Interviewer: The starting design is a nanobody against a Campylobacter protein containing a lysozyme inhibitor LprI N-terminal domain.

The target: MKKIILTLSMLLTSTFAVDCDNAFIKAVVSMIDEPAPTRVDENSVITGATCENETLKTTFVINDSEDIKFSKFTKEQVDEFKRMQTEMLKEDFCSSKNPLIDKASWIYNYENGKNFTVINLTKEDCK

The starting binder: QWQLVESGGGLVQAGGSLRLSCTASGFTFRIVAMGWYRQTAGNEREWVAWISRSGDTEYADSVKGRFTISRDNAKNTVYLQMNSLKPEDTAVYYCAALVVHPVFLSEKIYWGQGTPVTVSS

How does it sit?

Designer: All structures and outcomes here are computed rather than measured. Numbering runs sequentially along each chain, with no antibody scheme. The binder's CDR3 loop lies on a largely hydrophobic surface, with Val103 against target Val40 and Phe60, Phe104 against target Leu89 and Asp92, and Leu105 against target Leu56, Ile101 and Trp106. CDR1 and CDR2 meet the target helix carrying Phe24, Ala27 and Met31. This design is the parent sequence for each variant unless one with better predicted binding replaces it.

Interviewer: Binder Val103 also makes a backbone hydrogen bond to target Trp106, and Ser106 rests on target Asp92. Can Val103Met+Ser106Asp out-bind the starting design?

Designer: No, it is predicted to fall short. No reliable pose emerges, so contacts cannot explain the loss, though an aspartate beside target Asp92 could be repelled.

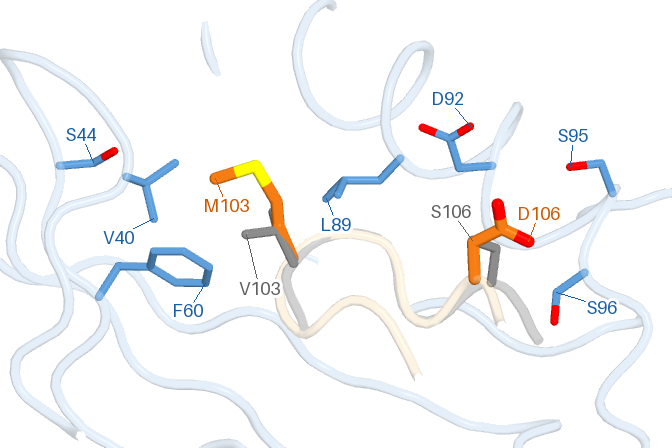
Val103Met+Ser106Asp near target Val40, Phe60 and Asp92, with old side chains gray, new ones orange and target residues blue. Only one of the repeated predictions is pictured each time, with dashes for its possible hydrogen bonds; only those that persist from model to model count as bonds in the text.

Interviewer: Binder Leu98, in CDR3, grazes target Phe24, while Phe104 meets target Leu89 and Asp92. I need something at least as good as the parent sequence. Does Leu98Met+Phe104Val clear that bar?

Designer: No, its predicted binding is weaker, and its placement is uncertain. Valine may lack the ring's reach, though either mutation could be responsible.

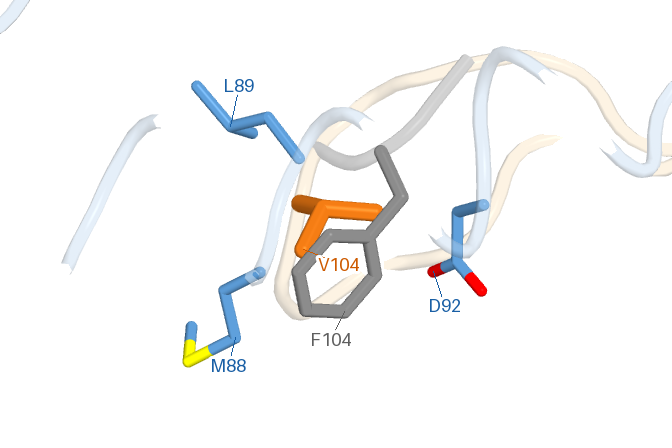
Phe104Val beside target Met88, Leu89 and Asp92.

Interviewer: Binder Phe29, in CDR1, has no consistent target contact. Is Phe29Ser likely to reinforce the interaction?

Designer: Yes, the predicted gain is large, and this becomes the parent sequence. Ser29 only brushes target Met31, but the pose shifts: binder Glu107 gains packing against target Ile101, and framework Trp47 leaves target Lys3 and Leu6. Removing the bulky ring may let the loops settle better.

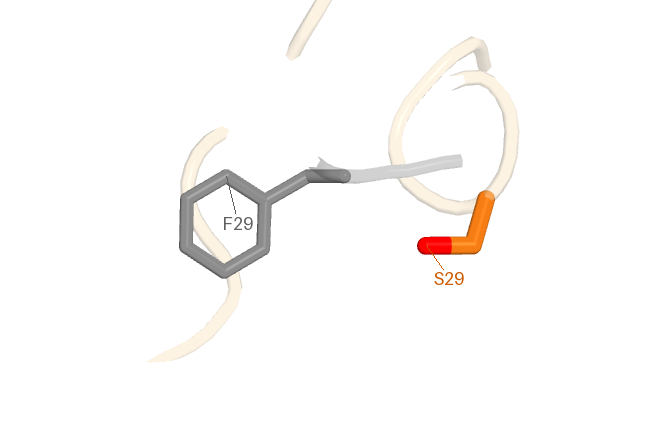
Phe29Ser, with the old binder laid onto the new pose.

Interviewer: Binder Ala33, in CDR1, touches target Phe24, and Leu105 sits among target Leu56, Ile101 and Trp106. Could Ala33Thr+Leu105Phe give a tighter hold?

Designer: No, a far looser hold is predicted, with no dependable pose. Both side chains grow, so crowding at either site is plausible.

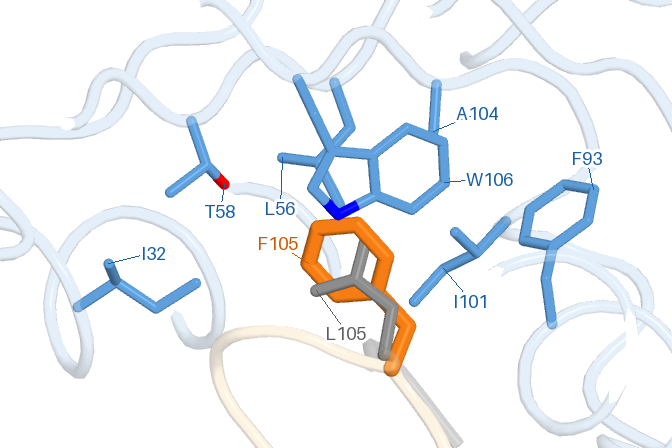
Leu105Phe among target Leu56, Ile101 and Trp106.

Interviewer: Binder Val103 lies on target Val40 and Phe60, and Glu107, also in CDR3, hydrogen-bonds to the backbone of target Leu100 and Ile101. Would binding suffer with Val103His+Glu107Gln?

Designer: Yes, it is expected to suffer badly. The pose is unresolved, but histidine brings polarity to a greasy patch and glutamine removes a charge suited to backbone NH groups. Either could matter.

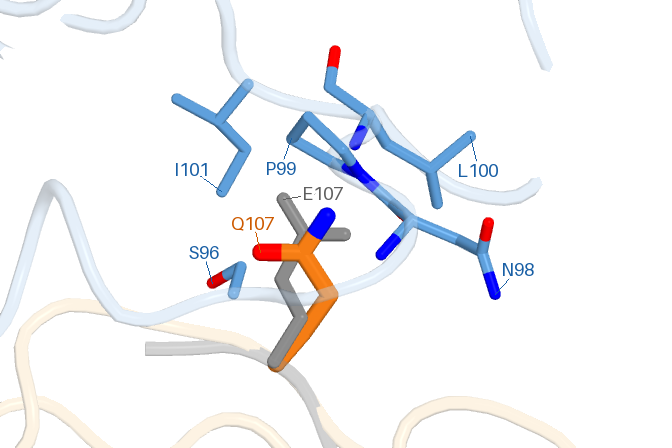
Glu107Gln near target Leu100 and Ile101, with the variant laid onto the earlier pose.

Interviewer: Binder Glu58, in CDR2, has no lasting contact with the target. How would you describe the impact of Glu58Leu?

Designer: Negative, by prediction. Leu58 reaches target Phe24, but binder Arg53 loses its contact with target Met31. The added hydrophobic contact apparently fails to repay the disturbance.

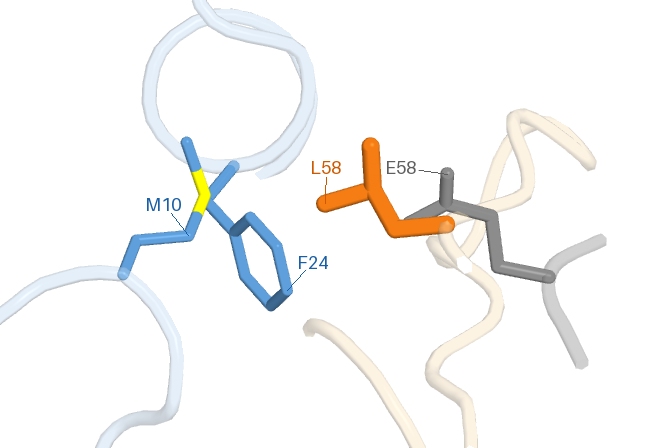
Glu58Leu with target Met10 and Phe24.

Interviewer: Back to binder Leu105, nestled against target Leu56, Ile101 and Trp106. Can Leu105Tyr alone out-bind the parent sequence?

Designer: No, it falls far short in the prediction, and no pose is trustworthy. This hydrophobic pocket probably fits leucine's shape and accommodates a hydroxyl-bearing ring poorly.

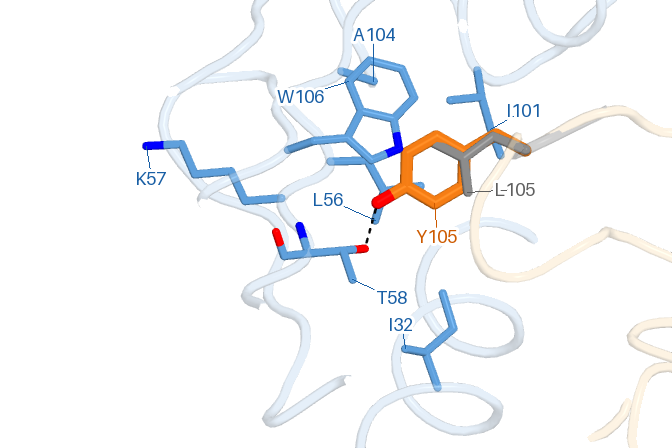
Leu105Tyr among target Leu56, Ile101 and Trp106.

Interviewer: Binder Leu98 skims target Phe24 and Leu100, and Glu107 holds the target backbone at Leu100 and Ile101. Is Leu98Lys+Glu107Ile at least as good as the parent sequence?

Designer: No, its computed binding is far weaker, with no clear placement. Isoleucine cannot make those side-chain hydrogen bonds, and lysine puts charge near hydrophobic residues, so both may contribute.

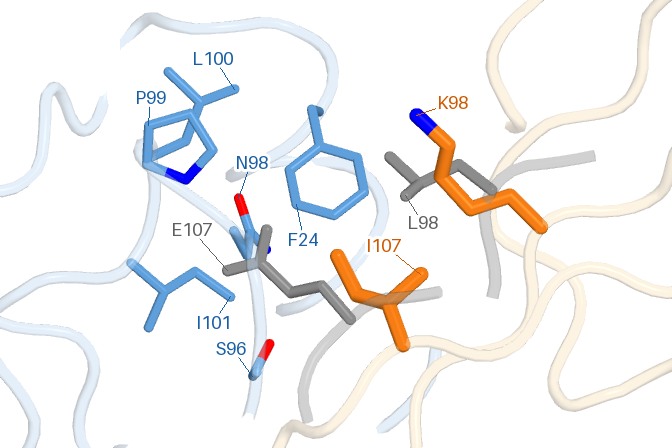
Leu98Lys+Glu107Ile with target Phe24, Leu100 and Ile101.

Interviewer: Binder Val32 lies against target Ala27, Val28 and Met31, while Ser106 now just brushes target Asp92 and Ser96. Is Val32Pro+Ser106Ala likely to reinforce the interaction?

Designer: No, it is predicted to undermine it severely. Ala106 settles on target Asp92, but Pro32 misses target Val28. Binder Arg53, Val100 and Pro102 all lose target Met31, although Val100 picks up target Phe24 and Ile101. Proline may distort CDR1 against the helix, but its effect is not isolated.

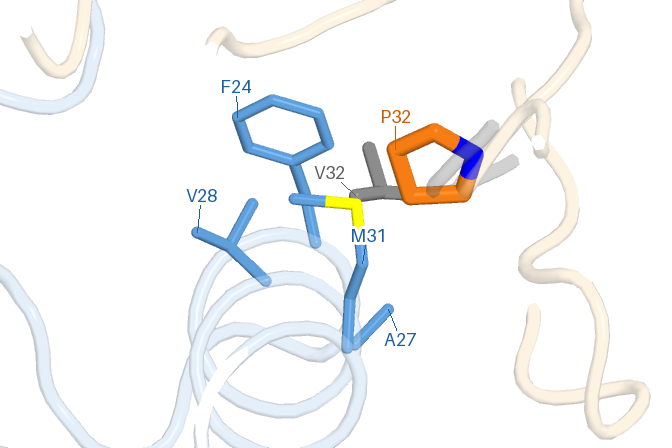
Val32Pro facing target Ala27, Val28 and Met31.

Interviewer: Binder Leu98 only just reaches target Phe24 and Leu100. Could Leu98Phe tighten the hold?

Designer: No, the modelled hold is looser. Phe98 meets target Phe24, as do binder Val32 and Val100, and binder Arg30 reaches target Met31. However, binder Ala33, Arg53 and Asp56 lose their helix contacts. The ring seems to rearrange the packing unfavorably.

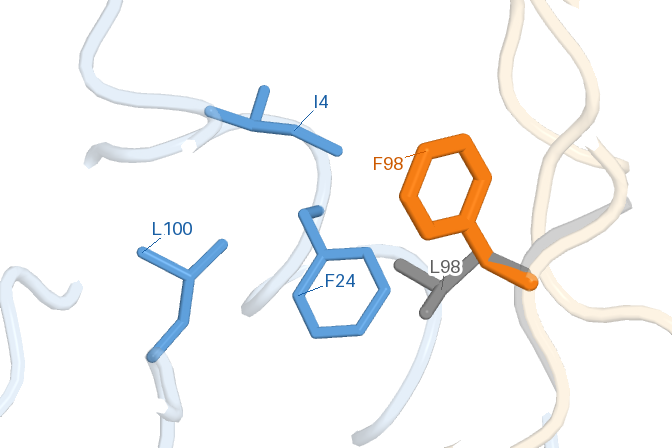
Leu98Phe near target Phe24 and Leu100.

Interviewer: Binder Val100, in CDR3, rests on target Val28 and Met31. Would binding suffer with Val100Phe?

Designer: Yes, predicted binding drops sharply. There is no reliable pose to inspect, but the space against the helix may be too tight for a ring.

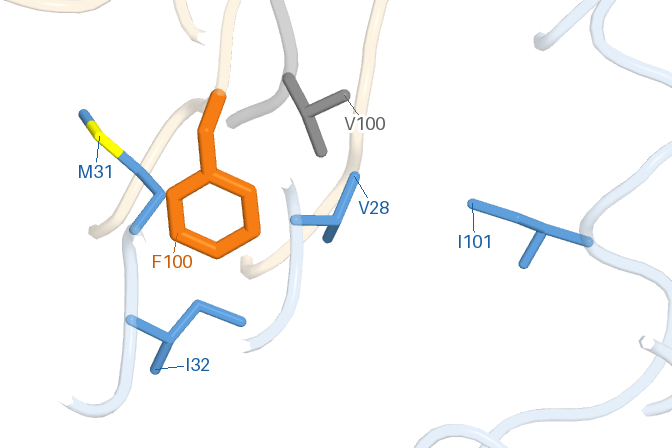
Val100Phe beside target Val28, Met31 and Ile32.

Interviewer: Binder Val32 covers target Ala27, Val28 and Met31, and Phe104 lies across target Met88, Leu89 and Asp92. What is the impact of Val32Tyr+Phe104Pro?

Designer: Most likely negative, the prediction says. The binder takes a different pose, with Tyr32 against target Thr38 and Pro104 touching target Met88 and Leu89 but missing Asp92. Tyrosine may be too large for valine's place on the helix, and proline may reshape CDR3; the two effects cannot be separated.

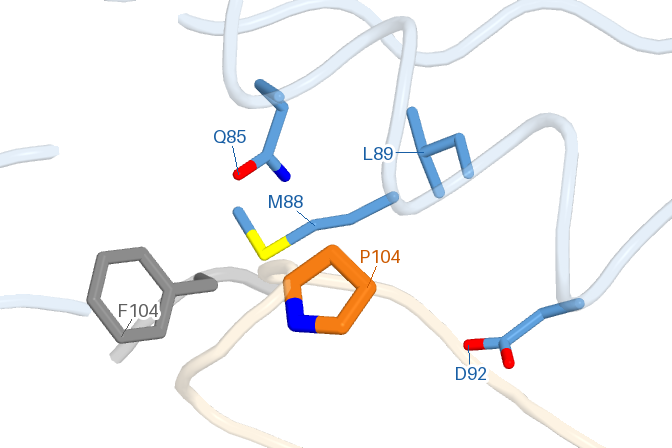
Phe104Pro near target Met88, Leu89 and Asp92, with the old binder laid onto the new pose.

Interviewer: Binder Arg53, in CDR2, leans on target Met31. Can the Arg53Tyr variant out-bind the parent sequence?

Designer: No, it is expected to fall short. Tyr53 finds no stable contact, although binder Arg30 gains target Met31 and binder Ser106 gains target Asp92. Arginine's flexible chain may follow the helix better than a rigid ring does.

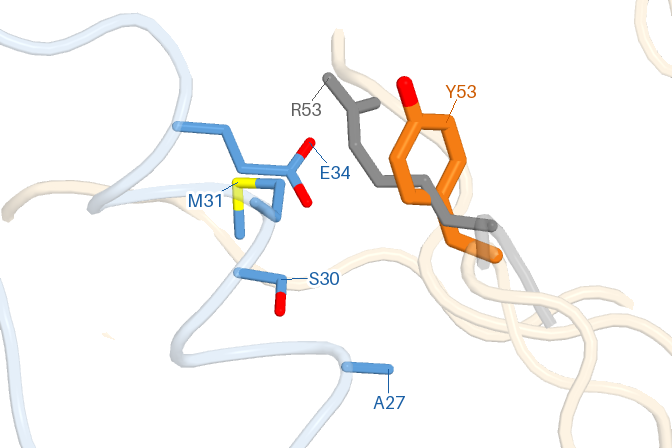
Arg53Tyr near target Ala27, Ser30, Met31 and Glu34.

Interviewer: Binder Glu107 both rests against target Leu100 and Ile101 and hydrogen-bonds to their backbone. If the bar is matching the parent sequence, does Glu107Tyr clear it?

Designer: No, predicted binding falls far below it, and the binder cannot be placed with confidence. Here position 107 changes alone, so the loss belongs to it. A carboxylate can accept hydrogen bonds from neighboring backbone NH groups at once, which tyrosine probably cannot reproduce in this target loop. That reading also fits the variants carrying glutamine and isoleucine.

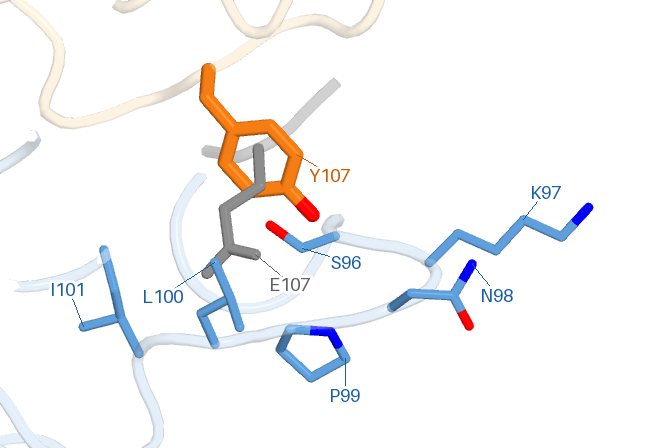
Glu107Tyr near target Pro99, Leu100 and Ile101, with the variant laid onto the earlier pose.

Interviewer: Binder Phe104 contacts target Met88, Leu89 and Asp92, and its neighbor Leu105 tucks among target Leu56, Ile101 and Trp106. Is the interaction likely to be reinforced by Phe104Met+Leu105Val?

Designer: No, it is greatly undermined in the prediction, and the pose is too uncertain to read. Both replacements are hydrophobic, which suggests that shape matters as well. Valine may be too short to fill the pocket, or methionine may be a poor substitute for the flat ring.

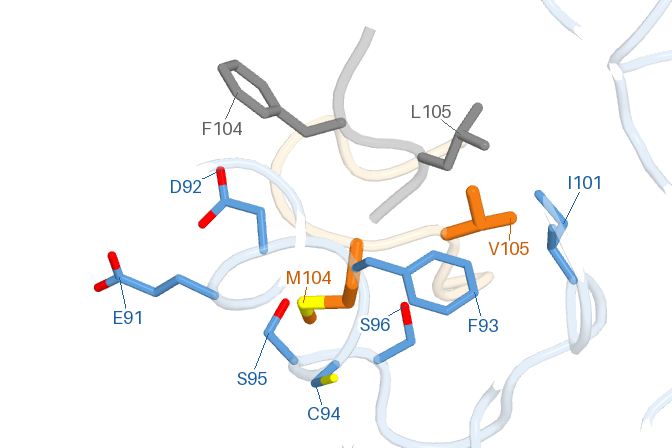
Phe104Met+Leu105Val near target Asp92, Phe93 and Ile101, with the variant laid onto the earlier pose.

Interviewer: Binder Trp50, in CDR2, sits against target Phe24. Could Trp50Ile give the binder a tighter hold?

Designer: No, the computed hold is looser. Ile50 merely grazes target Phe16, and the pose shifts. Binder Asp56 gains a salt bridge with target Lys26, Glu58 a hydrogen bond to the backbone of target Ala23, and Val32 a contact with target Phe24. Meanwhile binder Ala33 loses target Phe24, and Arg53 loses target Met31. The new contacts apparently do not make up for tryptophan's broad aromatic face.

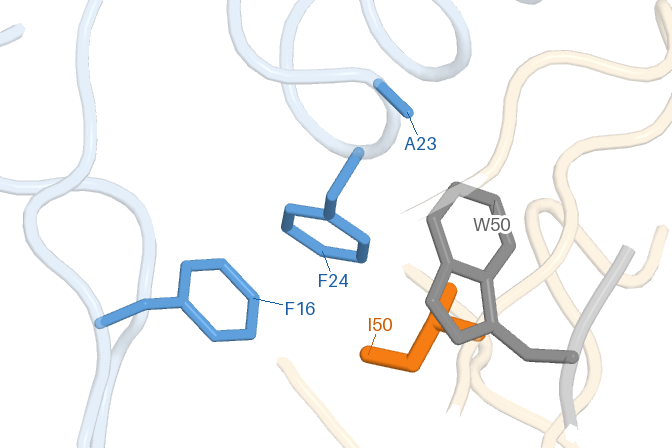
Trp50Ile with target Phe16, Ala23 and Phe24.

Interviewer: Binder Ser52, in CDR2, lightly brushes target Ala23 and Ala27, and Lys108, in CDR3, has no regular partner on the target. If Ser52Thr+Lys108Glu were made, would binding suffer?

Designer: No, binding is actually predicted to improve, and both mutations join the parent sequence. Thr52 settles against target Ala23 and Phe24, while Glu108 still makes no consistent contact. Binder Arg53 also gains target Ala27, and Ser106 gains target Asp92. Threonine's extra methyl group may fill a small gap beside the helix, though the charge reversal could contribute indirectly.

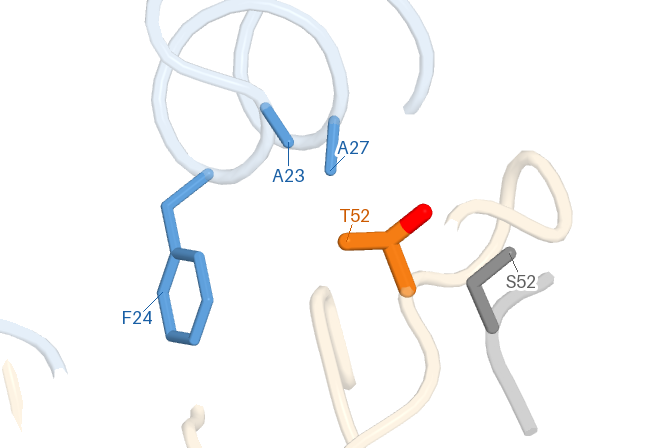
Ser52Thr beside target Ala23, Phe24 and Ala27.

Interviewer: Binder Ser54, further along CDR2, only skims target Ala27 and Ser30. How would you describe the impact of Ser54Leu on binding?

Designer: Positive, according to the prediction, so it is carried forward. Leu54 lies against target Lys26, Ala27 and Ser30. The larger nonpolar side chain probably covers helix surface that serine hardly reaches, perhaps including the hydrocarbon part of the lysine.

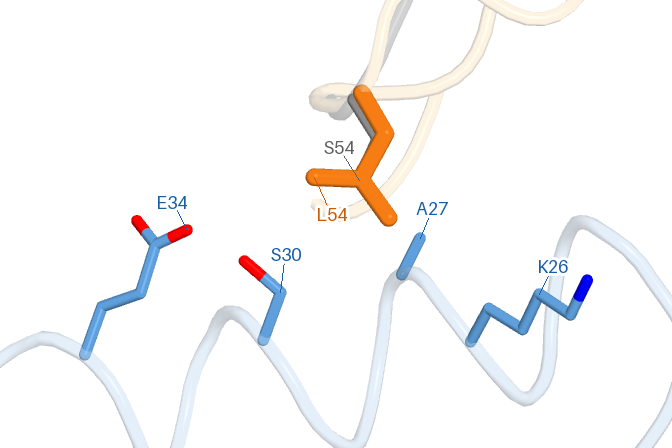
Ser54Leu beside target Lys26, Ala27 and Ser30.

Interviewer: Which design comes out best overall?

Designer: The one carrying Phe29Ser+Ser52Thr+Ser54Leu+Lys108Glu. Its predicted binding is far better than that of the starting design, and its interface is modelled with confidence.

Its sequence: QWQLVESGGGLVQAGGSLRLSCTASGFTSRIVAMGWYRQTAGNEREWVAWITRLGDTEYADSVKGRFTISRDNAKNTVYLQMNSLKPEDTAVYYCAALVVHPVFLSEEIYWGQGTPVTVSS

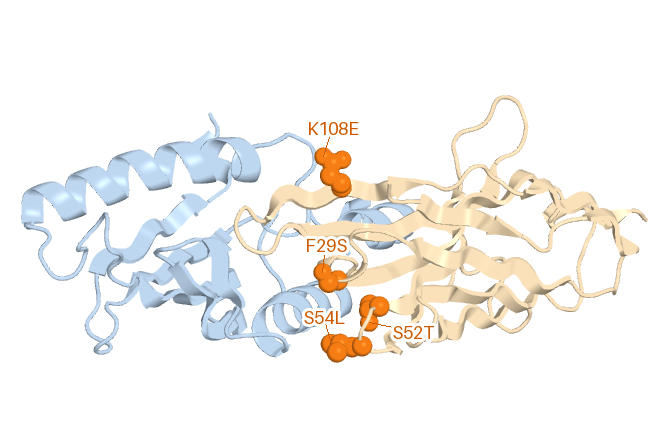
The whole final complex, with the target pale blue, the binder pale orange and the side chains that differ from the start as orange spheres.

Interviewer: So what does this target want from a binder?

Designer: The predictions favor a closely fitted CDR3. The clearest cases are binder Leu105 in the pocket of target Leu56, Ile101 and Trp106, the Glu107 carboxylate on the backbone of target Leu100 and Ile101, and a compact Val100 against target Val28 and Met31. An aromatic ring at any of the three brings a large predicted loss. Binder Val103 and Phe104 extend the hydrophobic contact and look worth keeping, as do the small Val32 and Ala33 in CDR1, though the evidence for those comes only from paired mutations.

Along the target helix from Ala23 to Met31, the predictions favor a binder with a broad tryptophan at 50, a flexible arginine at 53 and leucine at 54 and 98. They also favor threonine at 52, in company with glutamate at 108. At the margin, they prefer a small serine to phenylalanine at 29, and glutamate to leucine at 58. The things to avoid are extra bulk where the fit is already close, and new contacts that cost the existing packing on target Phe24 and Met31.